# Tuning a nanobody against a single-stranded DNA-binding protein

The target is a single-stranded DNA-binding protein from Oscillospiraceae.

Target sequence: MLNVVALMGRMVKDPDLRTTQSGISVTSFTLAVDRSYVKQGEERQCDFIDVVCWRGQADFVCKYFSKGQLIAVQGSIQTRTYTDRDGNKRKAVEIVADQVHFAEPKRDTSNKNTYGTAPYKPDIEADESDFSEVTSDDLPF

Starting nanobody, numbered sequentially along the chain: EVQLVESGGGLVQTGDSLRLSCAASGSSIEDYRMAWFRQAPGKQRELVARVDLRDNTDYADFAKVRFTISRDTAKQTVYLQMSSLRPEDTAVYYCAVKEAIIVYWGQGTQVTVSS

Predicted starting complex, target first:
């Protein structure tokens, strides 16, 4: 079935390479993705989107990408269920990369980040959705 | 890997103020989403306050006026300033950070508010 995600954004922090119990490489990272729409009188806004990379893609990302660098990701949206520390069943919705690409032209790198300089804070009631309980033991593999 | 240690809990009286601290080690806290949660006996863990990657803060309704989340990057510490404490605020308070999809939790600090 069709399930495709394409993203291009800047790394929020350096990615950390992790290894599952079975020896499989994994990394996850957050991309700052600029919105093309900017309301009249407002500064640029961006979305912070989490991505998971496995195996060779995880190794590649951790070797070649760092904080502030532009990266392109092609992947899919996947769900998984888990039991949190309170015994409640939870659902995680994740973007899993199939391929990653360099997205910056061959030039001097700049660590100046132009994303998200204007504050934007919707008046949203706080909830637990941003802090779903996920540990390295909860990762597949 | 991030390790979190909460402190500053204790026994206080109704109307008192208390500041909880969460010391982080292993990485820079400005690169994480951060939050305080609490769990009263027999209840589910609930969000108290959070700060996102842009330093925007959000609060649960019960905390909106009385509590303030903040962080000190020089000390690698997240704070929860609590004022006008009430007996219903009695709970174990947990610090949490989110690194992309992975959440790290502290061990918790007990806050007890007596009448």
């Amino acid at each position: 079935m069709l399930n495709v995600v394409a993203l291009m954004g800047r790394m929020v922090k350096d990615p950390d390479l992790r290894t599952t119990q079975s020896g499989i490489s994994v990394t996850s990272f957050t991309l700052a993705v600029d919105r093309s729409y900017v309301k009249q009188g407002e500064e640029r806004q961006c979305d912070f989107i989490d991505v998971v990379c496995w195996r060779g893609q995880a190794d590649f990302v951790c070797k070649y990408f760092s904080k502030g660098q532009l990266i392109a990701v092609q992947g899919s949206i996947q769900t998984r269920t888990y039991t949190d520390r309170d015994g409640n069943k939870r659902k995680a919705v994740e973007i899993v990369a199939d391929q990653v690409h360099f997205a910056e032209p061959k030039r001097d790198t700049s660590n100046k980040n132009t994303y998200g300089t204007a504050p934007y804070k919707p008046d949203i009631e706080a909830d637990e959705s941003d802090f779903s309980e996920v540990t390295s033991d909860d990762l597949p593999f | 890997e991030v390790q979190l240690v909460e402190s500053g809990g204790g026994l206080v009286q109704t109307g008192d103020s208390l500041r909880l601290s969460c010391a982080a080690s292993g990485s820079s806290i400005e690169d994480y989403r951060m939050a305080w949660f609490r769990q009263a006996p027999g209840k589910q863990r609930e969000l108290v306050a959070r700060v996102d990657l842009r330093d925007n803060t959000d609060y649960a309704d019960f905390a909106k006026v009385r509590f303030t989340i903040s962080r000190d990057t020089a000390k690698q510490t997240v704070y929860l300033q609590m004022s006008s404490l009430r007996p219903e605020d009695t709970a174990v308070y947990y610090c949490a950070v989110k690194e992309a999809i992975i959440v790290y939790w502290g061990q918790g600090t007990q806050v007890t508010v007596s009448s």

Every structure and binding effect described here comes from a computer prediction, with nothing measured in the lab.

1. Lys98→Phe changes a CDR3 residue that lies against the target's Asp130 and Phe131 and hydrogen-bonds to the Asp130 backbone. Predicted affinity is much lower, and the starting design stays. The mutant has no reliable docked position to inspect. A rigid, uncharged ring is probably a poor replacement for a flexible, positive side chain beside this acidic stretch of the target.

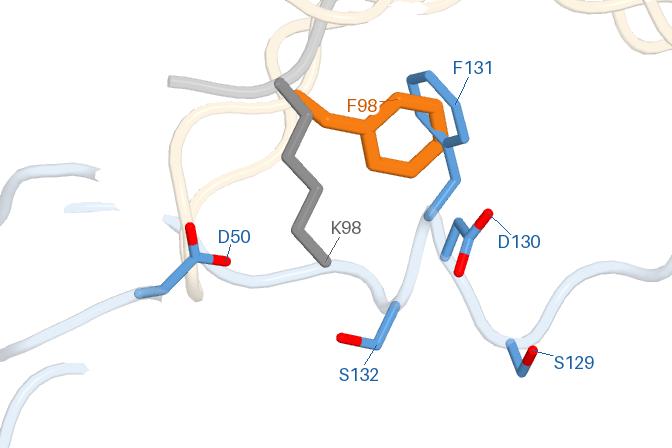
Lys98→Phe overlaid on the earlier pose near target Asp50, Asp130 and Phe131, with the old side chain in gray, the new one in orange and target residues in blue. Each close-up shows one of several predicted models, with close polar atoms joined by dashes; the text counts only contacts that most of the models share.

2. Asn56→Arg, in CDR2, replaces a residue that only grazes the target's Tyr120 and Lys121. Predicted affinity is essentially unchanged, so the substitution is dropped. The arginine brushes target Cys46 and Phe48 instead, and the binder's Ala100 loses touch with target Asp50. Neither side chain engages firmly, which suggests a position on the fringe of the interface.

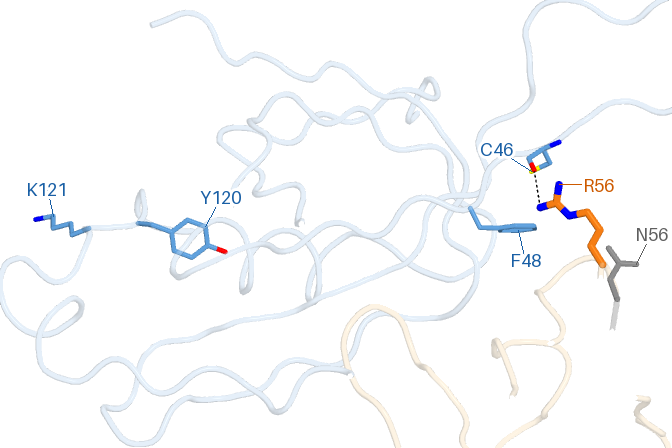
Asn56→Arg with target Cys46, Phe48, Tyr120 and Lys121.

3. Arg54→Leu removes a CDR2 side chain that rests on the target's Phe48 and hydrogen-bonds to the backbone of Cys46. This is predicted to diminish binding, and the starting design remains in place. Leucine might seem a natural partner for an aromatic ring, but the mutant does not dock convincingly, so there are no contacts to explain the drop.

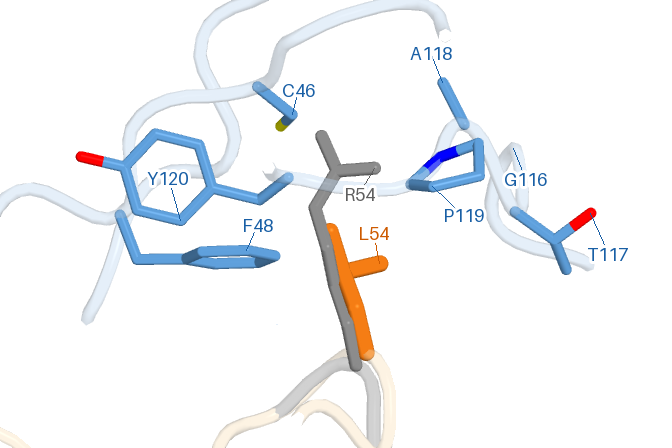
Arg54→Leu with target Cys46, Phe48 and the stretch from Gly116 to Tyr120.

4. Ile102→Phe enlarges a CDR3 residue that touches the target's Leu139. Predicted affinity is higher, making this the best design so far. The phenylalanine settles against target Arg18, Thr27 and Ser28, and its neighbor Ile101 gains a backbone hydrogen bond to that same serine. The binder's Arg50 gives up its bond to the target's Asp127 backbone. The broad ring likely covers this strand surface better than isoleucine can, and aromatic faces pair well with arginine.

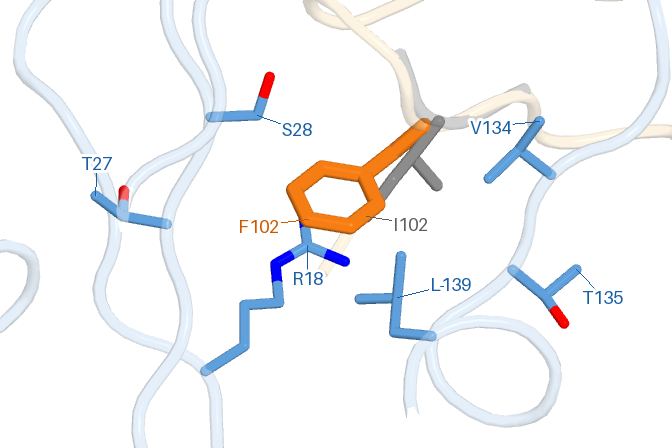
Ile102→Phe with target Arg18, Thr27, Ser28 and Leu139.

5. Phe102→Glu puts a negative charge where the ring meets the target's Arg18, Thr27 and Ser28. Predicted affinity falls steeply, and Phe102 is kept. No dependable binding arrangement emerges. Glutamate could in principle pair with the arginine, but the result suggests that nonpolar coverage matters more here than an opposite charge.

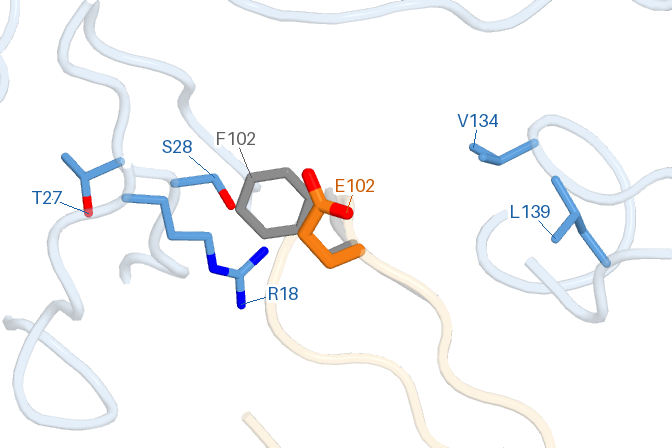
Phe102→Glu with target Arg18, Thr27 and Ser28.

6. Ala100→Lys lengthens a small CDR3 residue tucked against the target's Ser28, Phe29 and Asp50. The substitution is predicted to diminish binding sharply and is discarded. The mutant finds no well-defined place on the target. Despite the nearby aspartate, there is probably too little room for a long, charged side chain where the loop runs so close to the strand.

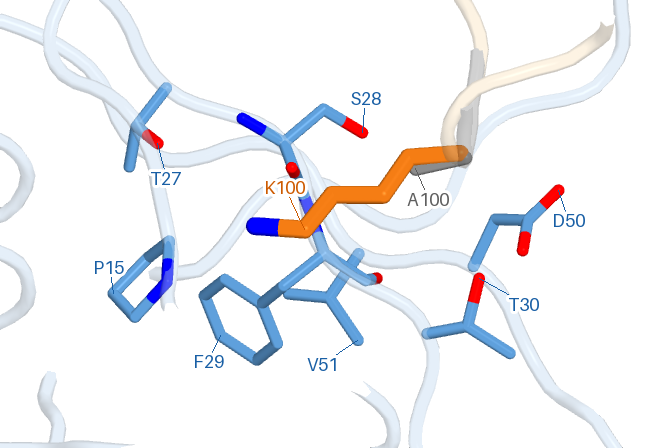
Ala100→Lys overlaid on the earlier pose, with target Ser28, Phe29, Thr30 and Asp50.

7. Arg54→Lys returns to CDR2, where the arginine in the best design so far contacts only the target's Phe48. Predicted affinity holds steady, and arginine stays. The binder shifts, with lysine leaning on Phe48 and hydrogen-bonding to the target's Cys46 backbone. The two long, positive side chains appear interchangeable, and the hydrogen bond brings no evident advantage.

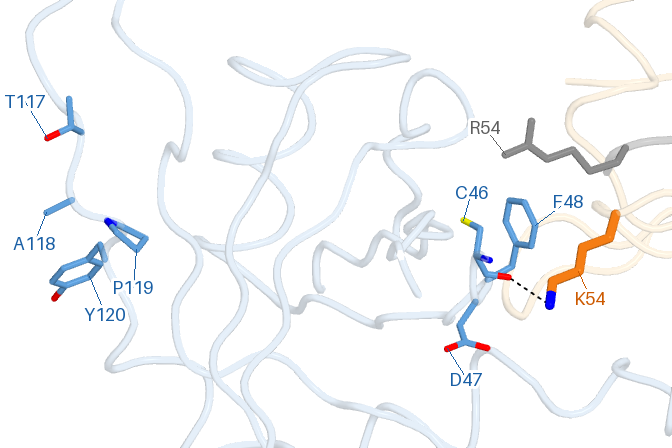
Arg54→Lys with target Cys46, Asp47 and Phe48.

8. Tyr32→Asp swaps out a CDR1 ring that sits against the target's Lys13. This is predicted to boost binding greatly, and the mutant, which also carries Phe102, becomes the best design so far. Asp32 forms a salt bridge with Lys13 as the binder repositions. The binder's Ser27 and the backbone of its Ser28 also hydrogen-bond to that lysine, while Asp31 reaches target Val12 and Ala100 leaves target Asp50. A short acid probably both complements the lysine's charge and lets the loop close around it.

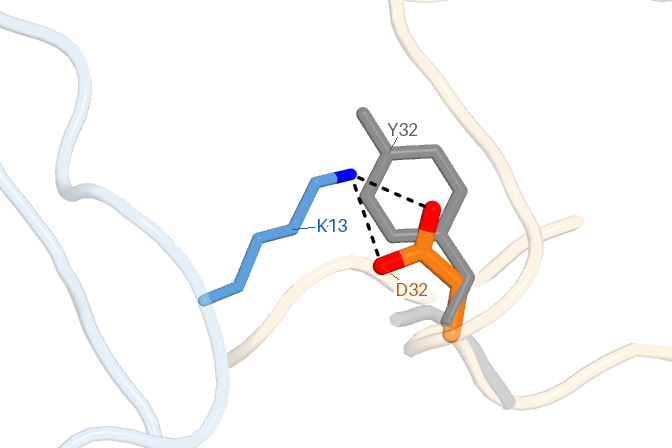
Tyr32→Asp with target Lys13.

9. Lys98→Arg alters a CDR3 residue that now forms a salt bridge with the target's Asp50 and touches Phe131. Predicted affinity is about the same, so lysine is retained. Arginine keeps the salt bridge and, in a shifted pose, meets target Leu139 and Phe141, hydrogen-bonding to the latter's backbone. The binder's Arg33, Ala35 and Phe37 also pick up contacts with the end of the target chain, while Tyr104 loses its packing against target Arg18. Taken with the phenylalanine mutant, this suggests that a flexible, positive side chain is what counts at position 98.

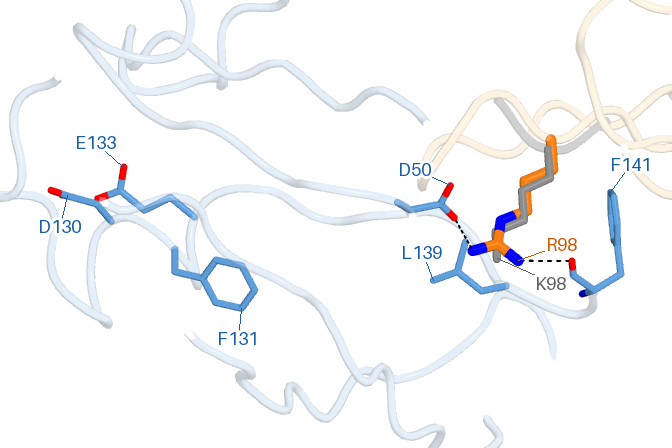
Lys98→Arg with target Asp50, Phe131, Leu139 and Phe141.

10. Ile101→Met changes a CDR3 residue that nestles against the target's Ser28 and Val52, with a backbone hydrogen bond to the serine. There is no real change in predicted affinity, and isoleucine stays. Methionine preserves those contacts and extends to target Asp50 and Glu94. The pose moves too, bringing the binder's Glu1, Phe37 and Arg50 to target Asp16, Pro140 and Phe141, respectively. Either hydrophobic side chain seems adequate, perhaps because the backbone bond is available to both.

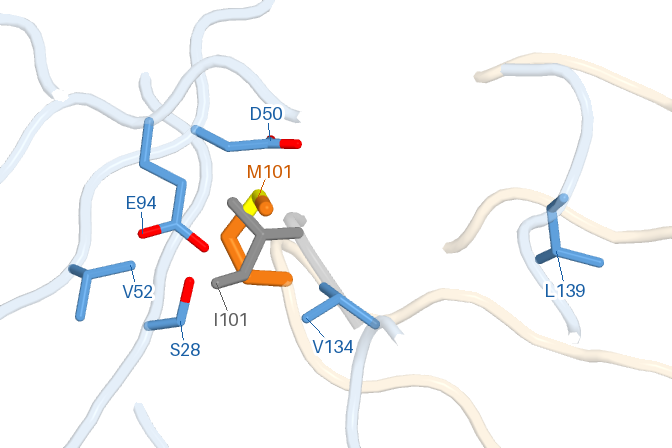
Ile101→Met with target Ser28, Asp50, Val52 and Glu94.

11. Arg50→Gln neutralizes a CDR2 residue that has no consistent target contact in the best design so far. Predicted affinity is lower, and the arginine is kept. Glutamine just skims target Phe131, and the binder's Arg45 loses contact with target Arg85. Direct contacts explain little here, though the positive charge may help attract the target's acidic tail from a distance.

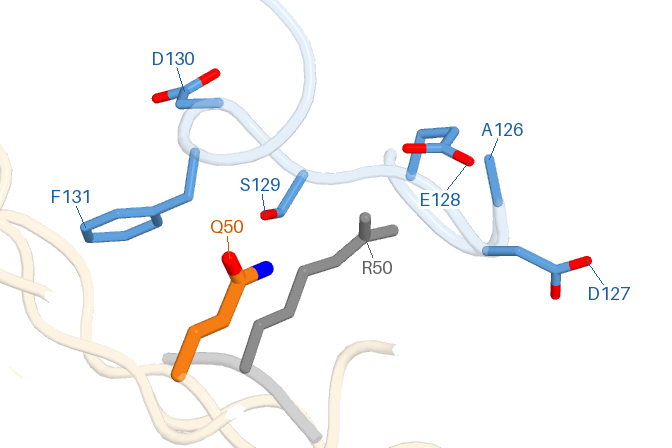
Arg50→Gln with the target stretch from Ala126 to Phe131.

12. Arg54→Pro replaces the CDR2 arginine, which at this stage touches the target's Phe48 and hydrogen-bonds to the Cys46 backbone. The substitution is predicted to boost binding, and it joins Asp32 and Phe102 in the best design so far. The binder shifts, and proline keeps the Phe48 contact without the hydrogen bond. So a positive charge is not required, yet leucine's result on the starting design argues against hydrophobicity alone. Proline may instead hold the loop in a favorable shape while offering a compact surface to the aromatic ring.

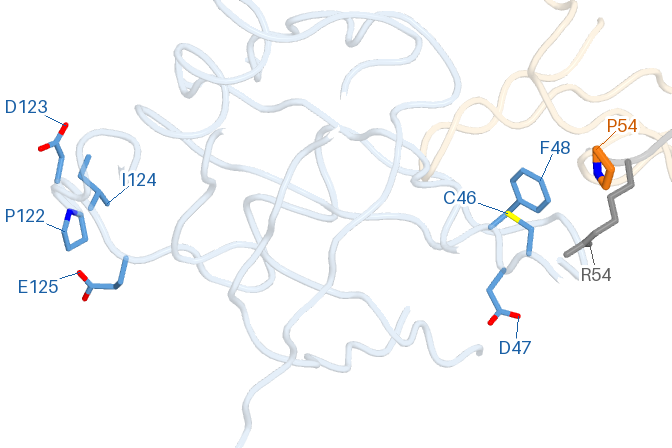
Arg54→Pro with target Cys46, Asp47 and Phe48.

13. Val51→Thr adds a hydroxyl to a CDR2 residue that makes only glancing contact with the target's Phe141. Predicted affinity comes out lower, so valine remains. Threonine has no lasting target contact, although the binder's Glu30 gains a salt bridge with target Lys67 and its Arg50 meets target Phe131. These changes do not account for the loss. Valine may support the loop from within, a job less suited to a polar side chain.

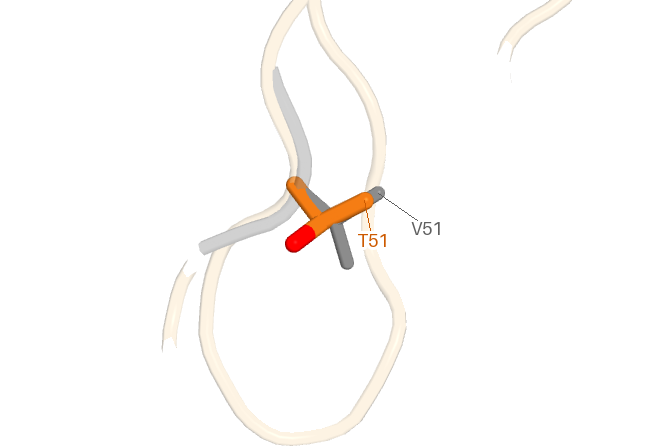
Val51→Thr with the old binder overlaid on the new pose and no target residue near enough to draw.

14. Val97→Lys introduces a charge at the base of CDR3, where valine lightly brushes the target's Leu139. This is predicted to diminish binding and is not carried forward. The new lysine ends up near target Lys13. Repulsion between the two is a likely cause, and losing a compact hydrophobic residue may also unsettle the loop.

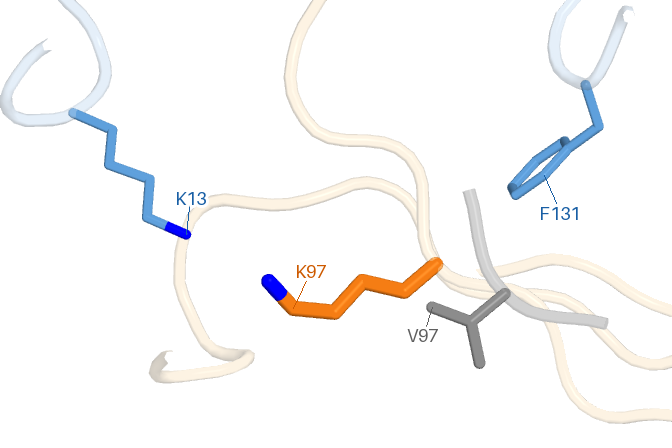
Val97→Lys with target Lys13 and Phe131.

15. Asp31→Ala trims a CDR1 residue that contacts the target's Val12 and Lys13 and forms a salt bridge with Lys67. Predicted affinity hardly moves, and aspartate stays. Alanine still touches Val12 and Lys13, while the binder's Glu30 takes over the bridge to Lys67. Farther away, the binder's Gln44 loses a hydrogen bond to target Asn88. The neighboring acid seems able to cover for the missing charge.

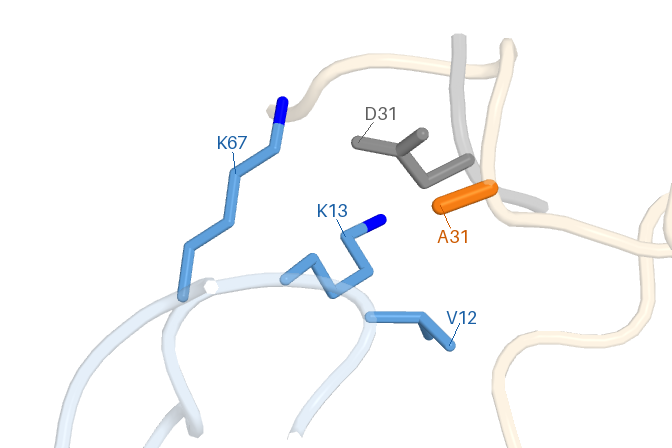
Asp31→Ala with target Val12, Lys13 and Lys67.

The best design overall is mutant 12, which carries Tyr32→Asp + Arg54→Pro + Ile102→Phe. Its predicted affinity is much higher than the starting design's, and its interface is modelled with confidence.

Final sequence: EVQLVESGGGLVQTGDSLRLSCAASGSSIEDDRMAWFRQAPGKQRELVARVDLPDNTDYADFAKVRFTISRDTAKQTVYLQMSSLRPEDTAVYYCAVKEAIFVYWGQGTQVTVSS

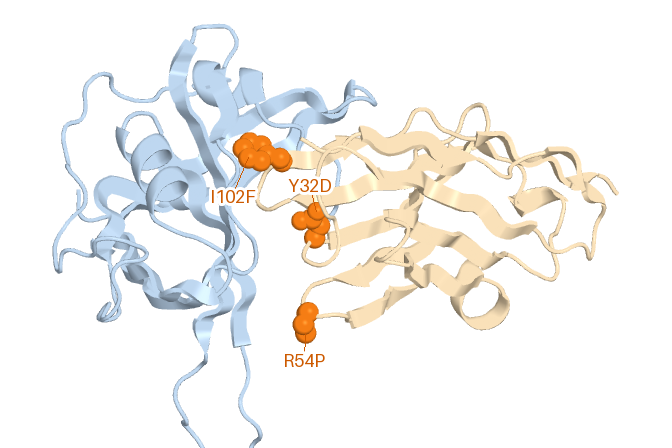
The final complex, with the target in pale blue, the binder in pale orange and the side chains that differ from the start as orange spheres.

The predictions favor a binder that surrounds the target's Lys13 with acidic and polar groups. Asp32 brings the largest gain, and it works alongside the binder's Glu99, which bridges to both Lys13 and Arg18. Along the target strand containing Ser28, CDR3 does best with small Ala100, a hydrophobic residue such as isoleucine or methionine at 101, and an aromatic ring at 102. In CDR2, proline is the preferred partner at position 54 for the target's Phe48.

The binder's Arg33 pairs with target Asp50, and positive side chains are favored at binder positions 50 and 98. In the final model all three touch Phe141 at the end of the target's acidic tail, while the framework's Phe37 and Trp105 meet Leu139. The tail's contacts vary between models, so their details deserve caution.

The predictions argue against phenylalanine at binder position 98, lysine at 97 or 100, glutamate at 102, leucine at 54, glutamine at 50 and threonine at 51. Positions 31 and 56 look more forgiving, though neither substitution tried there improves predicted binding.